# Minibinder variants against a probable molybdenum cofactor guanylyltransferase

The target was the probable molybdenum cofactor guanylyltransferase from Heyndrickxia.

Target sequence: MDTIILAGGKSSRMGQNKALLPLGNERVIDRLINEFSPITRRMFLVSNHPSEYQSININILTDEPEFKGQGPLAGMEIGLKNATSQECLIIACDMPFASKQVGKWLIDELTNGNFDAVIPVSEGRIHPLFGAYHKKIQPIIRTCLLDQKRRMTDLIDQLNVKLVEQNDAPEYLQNIWGTCFWNMNTMDDYQKALKHLGGHNDF

Starting binder sequence: MKKFTLEEFEEVYTKVSKKLAKEKGKSYLLAFLFANMDDFEEFLEEVAEDEGTDLFTEESLEEYLENYADKAIKRRNQ

Structure prediction before any mutation:
Amino acid sequence: MDTIILAGGKSSRMGQNKALLPLGNERVIDRLINEFSPITRRMFLVSNHPSEYQSININILTDEPEFKGQGPLAGMEIGLKNATSQECLIIACDMPFASKQVGKWLIDELTNGNFDAVIPVSEGRIHPLFGAYHKKIQPIIRTCLLDQKRRMTDLIDQLNVKLVEQNDAPEYLQNIWGTCFWNMNTMDDYQKALKHLGGHNDF
Amino acid sequence: MKKFTLEEFEEVYTKVSKKLAKEKGKSYLLAFLFANMDDFEEFLEEVAEDEGTDLFTEESLEEYLENYADKAIKRRNQ
């Protein structure tokens, strides 16, 4: 399986690049790279600011010029275009505690089923940017972008998707399900993430 | 009626999403497919444009979201 980390985003709520925030002894991006490397054949980071990531030892991709600024579909398109495996894990940087065990299970569900994507649900929320996707969907994403359809809904409506919830997962993953999909969107969230690492489980 | 913050709108969305998934099936989760908070913020702006106002009650937002979800599921053509 390949892993595609989406480091893009124009979220003004934090006022800084959340991927580069320190979280313990490493940055958020370093944490994700270290977590998923053991299960990954090829790893890609998608960013429109590649100079911020020169210190990392993985392939860095930039949105195609014609799709620049078109949101997550642009990052998914270039990531899947460069993927070397049929099954790809796509991960945004706003889930700093994403688990490789959950990611591996999502890929297994994709591999063992006849689906275009396996997408998790946590707390009544769907998390399409921690999901398993088949590389074959890349032309569908490209067609969406060419038609100026930039929303995840525009893509997902065309796919055979398996939704998976906490109770669908193996028992050993159920305890980490909520933490795995917890989103860091604000500086208050960042403070909660720091407390979580300190052994204060505030989630 | 008030102008909802993004956080307040997210709370209403989550309540409606859970309700519809329980009552009408988990396929309704696909009606509210937002990749990130930027998409979510754009959606709130679209709600305001559709309704001709950025002032709501919790009830008016719930009604909008339920109607939105029903339309989105019908568009999947299954």
């Amino acid at each position: 399986m390949d892993t595609i980390i989406l480091a893009g985003g124009k979220s003004s709520r934090m006022g800084q690049n959340k991927a580069l925030l320190p979280l313990g002894n490493e940055r958020v991006i370093d944490r994700l790279i270290n977590e998923f490397s053991p299960i990954t054949r090829r790893m890609f980071l998608v960013s429109n600011h590649p100079s911020e990531y020169q210190s990392i030892n993985i392939n860095i991709l930039t949105d195609e010029p014609e799709f620049k600024g078109q949101g997550p579909l642009a990052g998914m398109e270039i990531g899947l275009k460069n993927a070397t495996s049929q099954e790809c894990l796509i991960i945004a940087c706003d889930m700093p505690f994403a688990s490789k065990q959950v990611g591996k299970w999502l890929i297994d569900e994709l591999t063992n089923g006849n689906f275009d994507a396996v997408i998790p649900v946590s707390e009544g929320r769907i998390h399409p940017l921690f999901g398993a996707y088949h590389k074959k969907i890349q032309p569908i994403i490209r067609t969406c972008l060419l038609d100026q359809k930039r929303r995840m809904t525009d893509l997902i409506d065309q796919l055979n998707v398996k939704l998976v919830e906490q109770n669908d997962a193996p028992e050993y993953l159920q305890n980490i399900w909520g933490t795995c999909f917890w989103n860091m969107n604000t500086m208050d969230d960042y403070q909660k993430a720091l407390k979580h690492l300190g052994g204060h489980n505030d989630f | 009626m008030k102008k909802f913050t993004l956080e307040e709108f997210e709370e209403v969305y989550t309540k409606v999403s859970k309700k519809l998934a329980k009552e009408k099936g988990k396929s309704y989760l696909l009606a509210f497919l937002f990749a990130n908070m930027d998409d979510f913020e754009e959606f709130l702006e679209e709600v305001a444009e559709d309704e001709g106002t950025d002032l709501f009650t919790e009830e008016s937002l719930e009604e909008y979201l339920e109607n939105y979800a029903d339309k989105a599921i019908k568009r999947r053509n299954q």

All structures and outcomes were computed rather than measured, with each swap judged by how a structure prediction model scored the interface.

## 1. L33G

With L33G, in a binder loop, the modelled interface improved greatly. The leucine had lain against target I126, P128, M152, T153 and I156, with a backbone hydrogen bond to T153. Glycine only grazed part of that patch, while binder E42 gained a salt bridge to target R150. Despite its contacts, leucine may have crowded the site, or the loop may have needed glycine's backbone freedom. This variant became the working design.

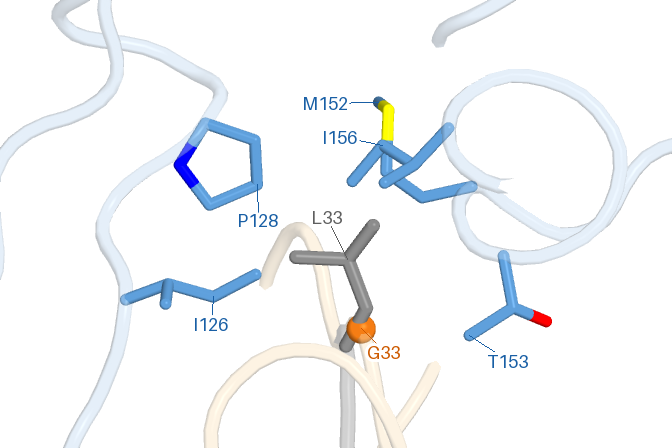
L33G, with the old side chain in gray, the new residue in orange, and target I126, P128, M152, T153 and I156 in blue. These views use one predicted model apiece and draw its polar contacts as dashes; the text goes by what most predictions agree on, which may be fewer bonds.

## 2. A35T and R76I

Together, A35T in the loop and R76I in helix 4 were predicted to be very damaging. Threonine kept alanine's contacts with target L129 and M152 and added P128. Isoleucine still touched target D157 but lacked arginine's salt bridge to it and hydrogen bond to the I156 backbone. Binder E42 also lost its bridge to target R150. Loop crowding or lost polar contacts could have been responsible, and neither swap was kept.

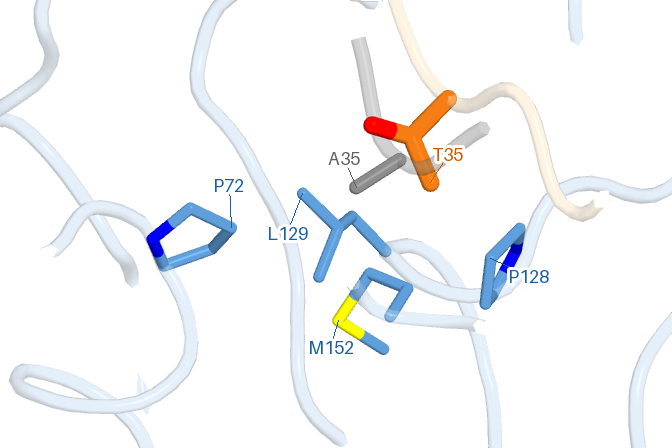
A35T beside target P72, P128, L129 and M152.

## 3. L29V

L29V, in helix 2, left the score essentially unchanged. Leucine had rested on target V121, G124 and L163, whereas valine met V121 and I126. Other contacts shifted both ways: binder K26 gained a hydrogen bond to the target L163 backbone, and binder R76 lost its bond to the target I156 backbone. A smaller hydrophobic residue apparently sufficed, but the working design retained leucine.

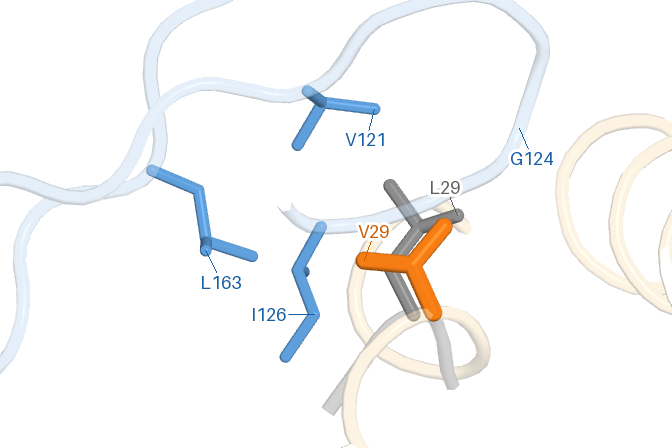
L29V with target V121, G124, I126 and L163.

## 4. E10W

The helix 1 swap E10W was predicted to be tolerated, without a clear gain. Glutamate's salt bridge to target R125 gave way to tryptophan lying against the same arginine. Binder T14 gained a hydrogen bond to R125, and binder L6 reached target R13. These contacts may have offset the missing charge pair. The swap was not carried forward.

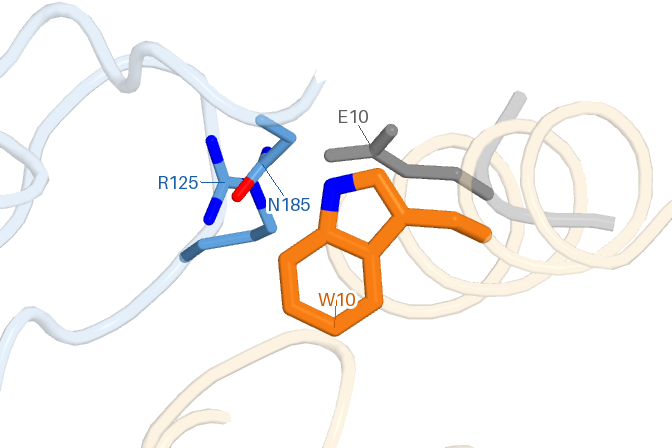
E10W near target R125 and N185.

## 5. Y13I

The modelled interaction got stronger with Y13I, also in helix 1. Both side chains leaned on target R125. With isoleucine, binder T14 also settled against R125 and binder F34 met target R151, while binder K26 lost its packing against target E165. The more compact residue may have let its neighbours seat better. Y13I joined L33G in the working design.

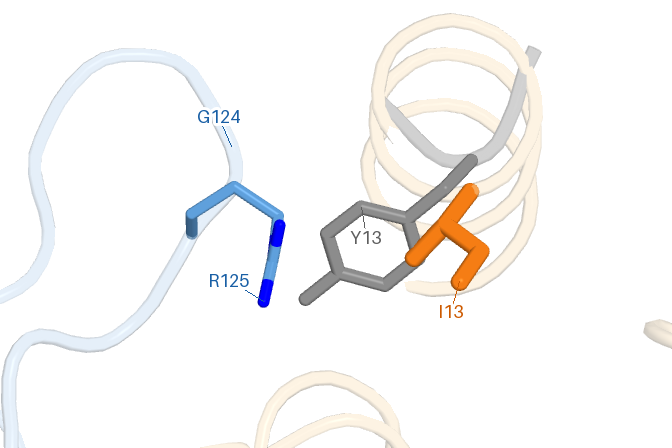
Y13I alongside target G124 and R125.

## 6. G33N

Back in the loop, G33N was inferior by the score. Glycine had only skimmed the target, whereas asparagine pressed against target I126, T153 and I156 and hydrogen-bonded to both the backbone and side chain of T153. A polar and a hydrophobic residue had now each trailed glycine despite fuller contact, suggesting that small size or backbone freedom mattered most here. G33 stayed.

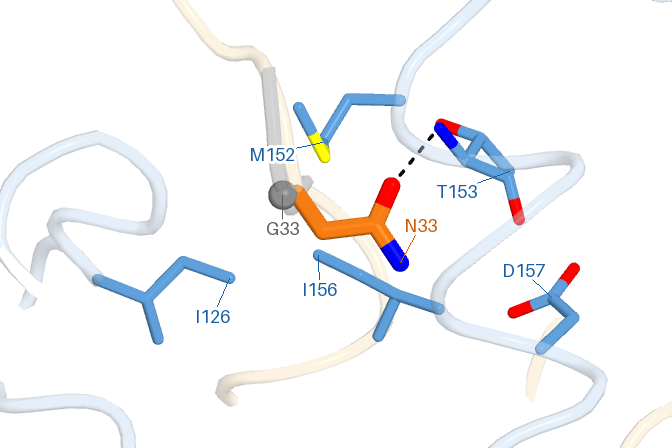
G33N among target I126, M152, T153, I156 and D157.

## 7. I13L

The modelled interface deteriorated sharply with I13L in helix 1. Unlike isoleucine, leucine held no lasting contact with target R125. Binder T14 and F40 also came away from R125, and binder F34 from target R151. The two side chains are isomers, so shape was the likely cause: leucine branches farther from the backbone and seemingly missed a surface that both isoleucine and tyrosine had reached. The working design kept I13.

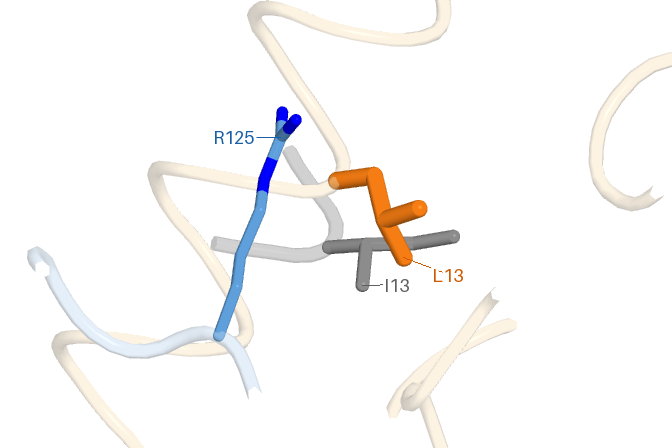
I13L and target R125.

## 8. F43A

F43A, in helix 3, was expected to hurt. Phenylalanine and alanine each made only glancing contact with target R151, and the only other change was added contact between binder K26 and target E165. The contacts did not explain the result, though the ring may have supported the binder's own fold. F43 was retained.

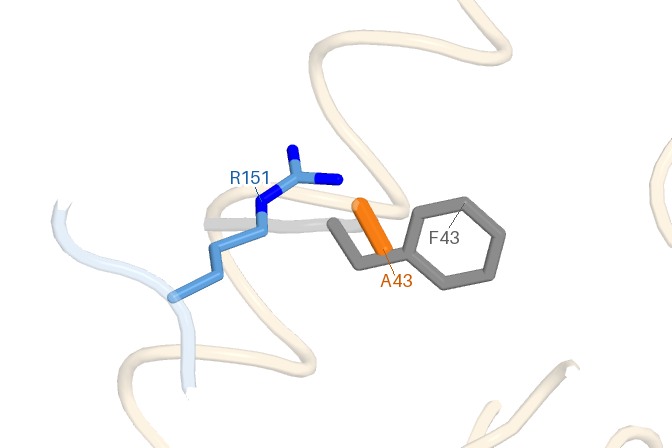
F43A next to target R151.

## 9. E10N and D39E

Pairing E10N in helix 1 with D39E in helix 3 was predicted to be advantageous. In the working design, E10 had by now only brushed target R125, and asparagine formed a hydrogen bond to it. Glutamate, one carbon longer than aspartate, turned faint contacts at position 39 into packing against target R151 and a hydrogen bond to the M152 backbone. Binder A35 also reached target P72, while binder F34 and F40 lost contacts. Either swap could have supplied the gain, and both entered the working design.

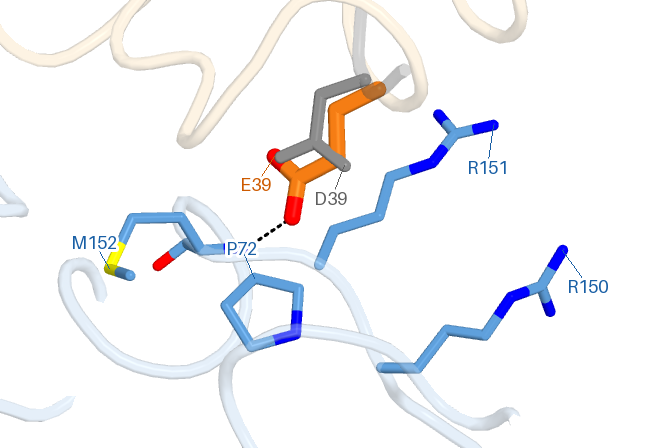
D39E with target P72, R150, R151 and M152.

## 10. E42F

E42F, in helix 3, made no appreciable difference to the modelled interaction. Salt bridges to target R150 and R151 were exchanged for an aromatic ring against R151. Arginine can pair with rings as well as acids, which may explain the even trade. The working design kept glutamate.

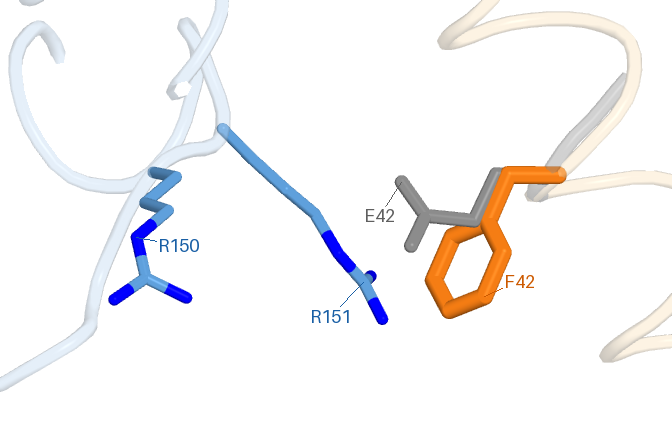
E42F beside target R150 and R151.

## 11. N10D and A48V

The variant carrying N10D in helix 1 and A48V in helix 3 scored about level with the working design. Aspartate replaced asparagine's hydrogen bond to target R125 with a salt bridge, while neither residue at position 48 held any stable contact with the target. As with E10W, a charge pair at position 10 seemed to offer no special advantage. Neither swap was adopted.

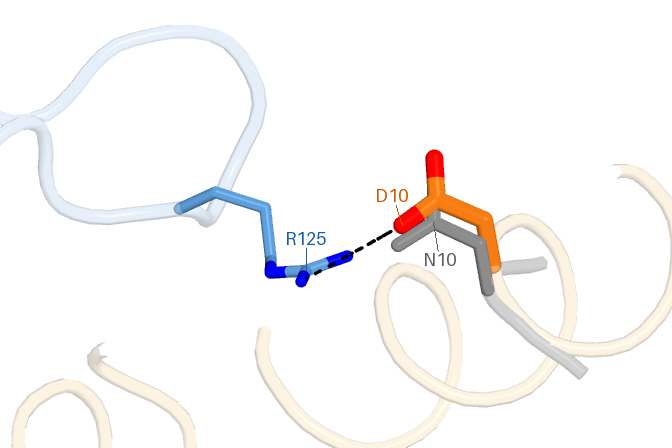
N10D near target R125.

## 12. K18E and K26M

With K18E in helix 1 and K26M in helix 2, the modelled interaction got much weaker. K18 had lain along target E123 and G124, and K26 had formed a salt bridge with target E165. Neither replacement stayed in contact, and binder N10, I13 and T14 each lost an interaction with target R125. Removing positive charge opposite an acidic surface, and adding a negative one, may have displaced helix 1, though the swaps' separate effects were unknown. Both lysines stayed.

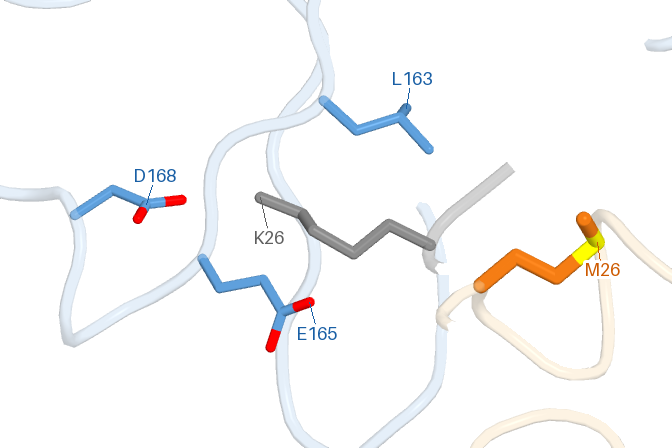
K26M with target L163, E165 and D168.

## 13. L29E

The helix 2 swap L29E was predicted to be damaging. Of leucine's contacts with target V121, G124 and L163, glutamate kept only V121, and it brought a negative charge close to target E165. Poorer hydrophobic coverage was a plausible cause, perhaps compounded by repulsion. The swap was dropped.

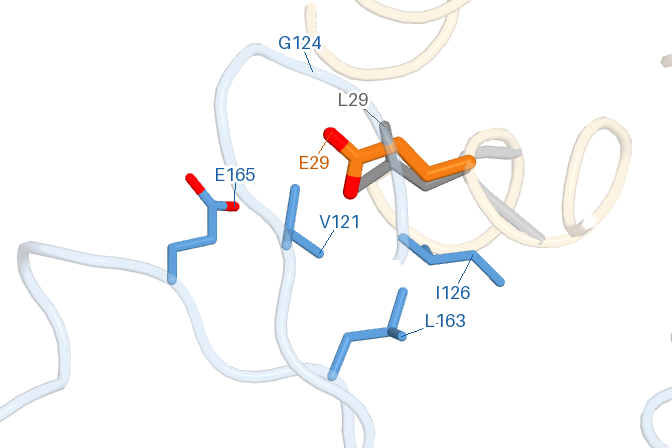
L29E among target V121, G124, I126, L163 and E165.

## 14. T14L and L30G

Combining T14L in helix 1 with L30G in helix 2 gave a variant far inferior by the score. Leucine at 14 lacked threonine's hydrogen bond to target R125 and touched E123 instead. L30 had covered target I156 and L163, whereas glycine scarcely reached I126 and L163. Binder N10 and I13 also let go of target R125, and new contacts, including a salt bridge from binder R75 to target D157, did not compensate. The loss could not be assigned to either swap alone, and neither was kept.

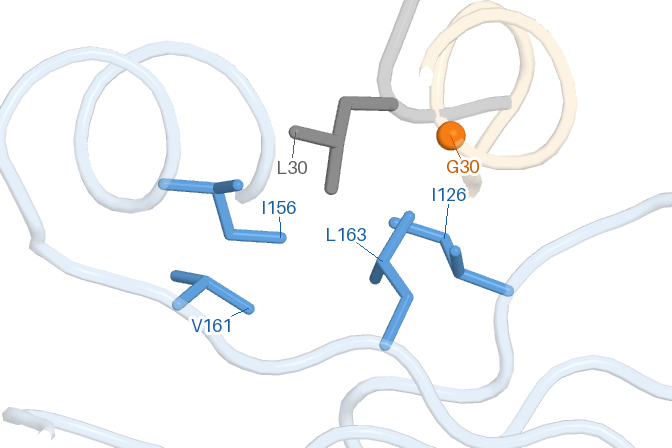
L30G alongside target I126, I156, V161 and L163.

## 15. L29D

L29D, in helix 2, was expected to hurt badly. Like glutamate, aspartate retained target V121 but lost G124 and L163. It showed no close approach to a like charge, so repulsion alone seemed unlikely to explain both acids. Since valine had been tolerated, the likelier shared cost was placing a charge on a hydrophobic patch. L29 remained.

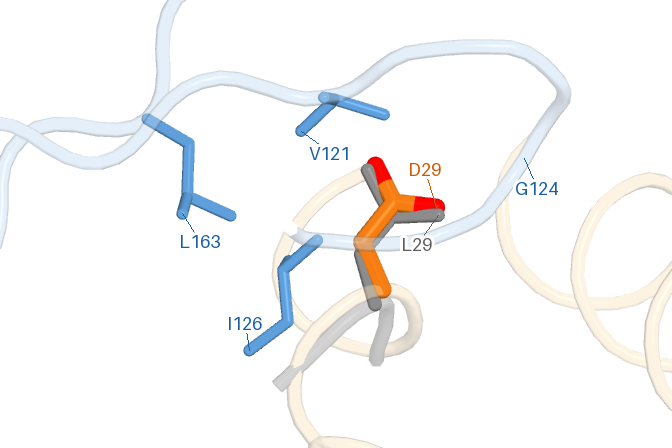
L29D beside target V121, G124, I126 and L163.

## The best design and what the predictions favor

Variant 9 was the best overall, carrying E10N, Y13I, L33G and D39E. It was far superior to the start by the score, and its interface was predicted with confidence.

Final binder sequence: MKKFTLEEFNEVITKVSKKLAKEKGKSYLLAFGFANMDEFEEFLEEVAEDEGTDLFTEESLEEYLENYADKAIKRRNQ

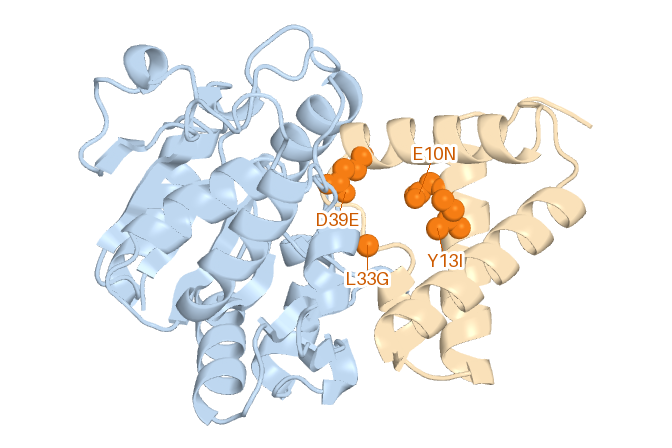
The whole final complex, with the target in pale blue, the binder in pale orange and the side chains that differ from the start as orange spheres.

In the binder loop, the predictions favored glycine at 33, opposite target I126, M152 and T153. Leucine and asparagine both made more contact yet scored worse. Nearby, A35 fitted against target P72, L129 and M152, though its replacement was tested only together with that of binder R76, which hydrogen-bonded to the target backbone.

On helix 1, they favored isoleucine at 13 against target R125, ahead of tyrosine and well ahead of leucine. Binder N10 and T14 hydrogen-bonded to the same arginine, with position 10 accepting varied chemistry. On helix 2, position 29 called for a hydrophobic side chain, leucine or valine, on the patch around target V121, and acids were residues to avoid there. Evidence from paired swaps alone supported keeping binder T14 and L30, as well as K18 and K26 facing target E123 and E165.

On helix 3, glutamates at 39, 42 and 46 faced the basic patch formed by target R150 and R151. E39 arrived in a favorable pair, position 42 accepted an aromatic ring, and E46 was untested. The predictions also favored keeping F43 over trimming it to alanine, despite its slight contact with the target.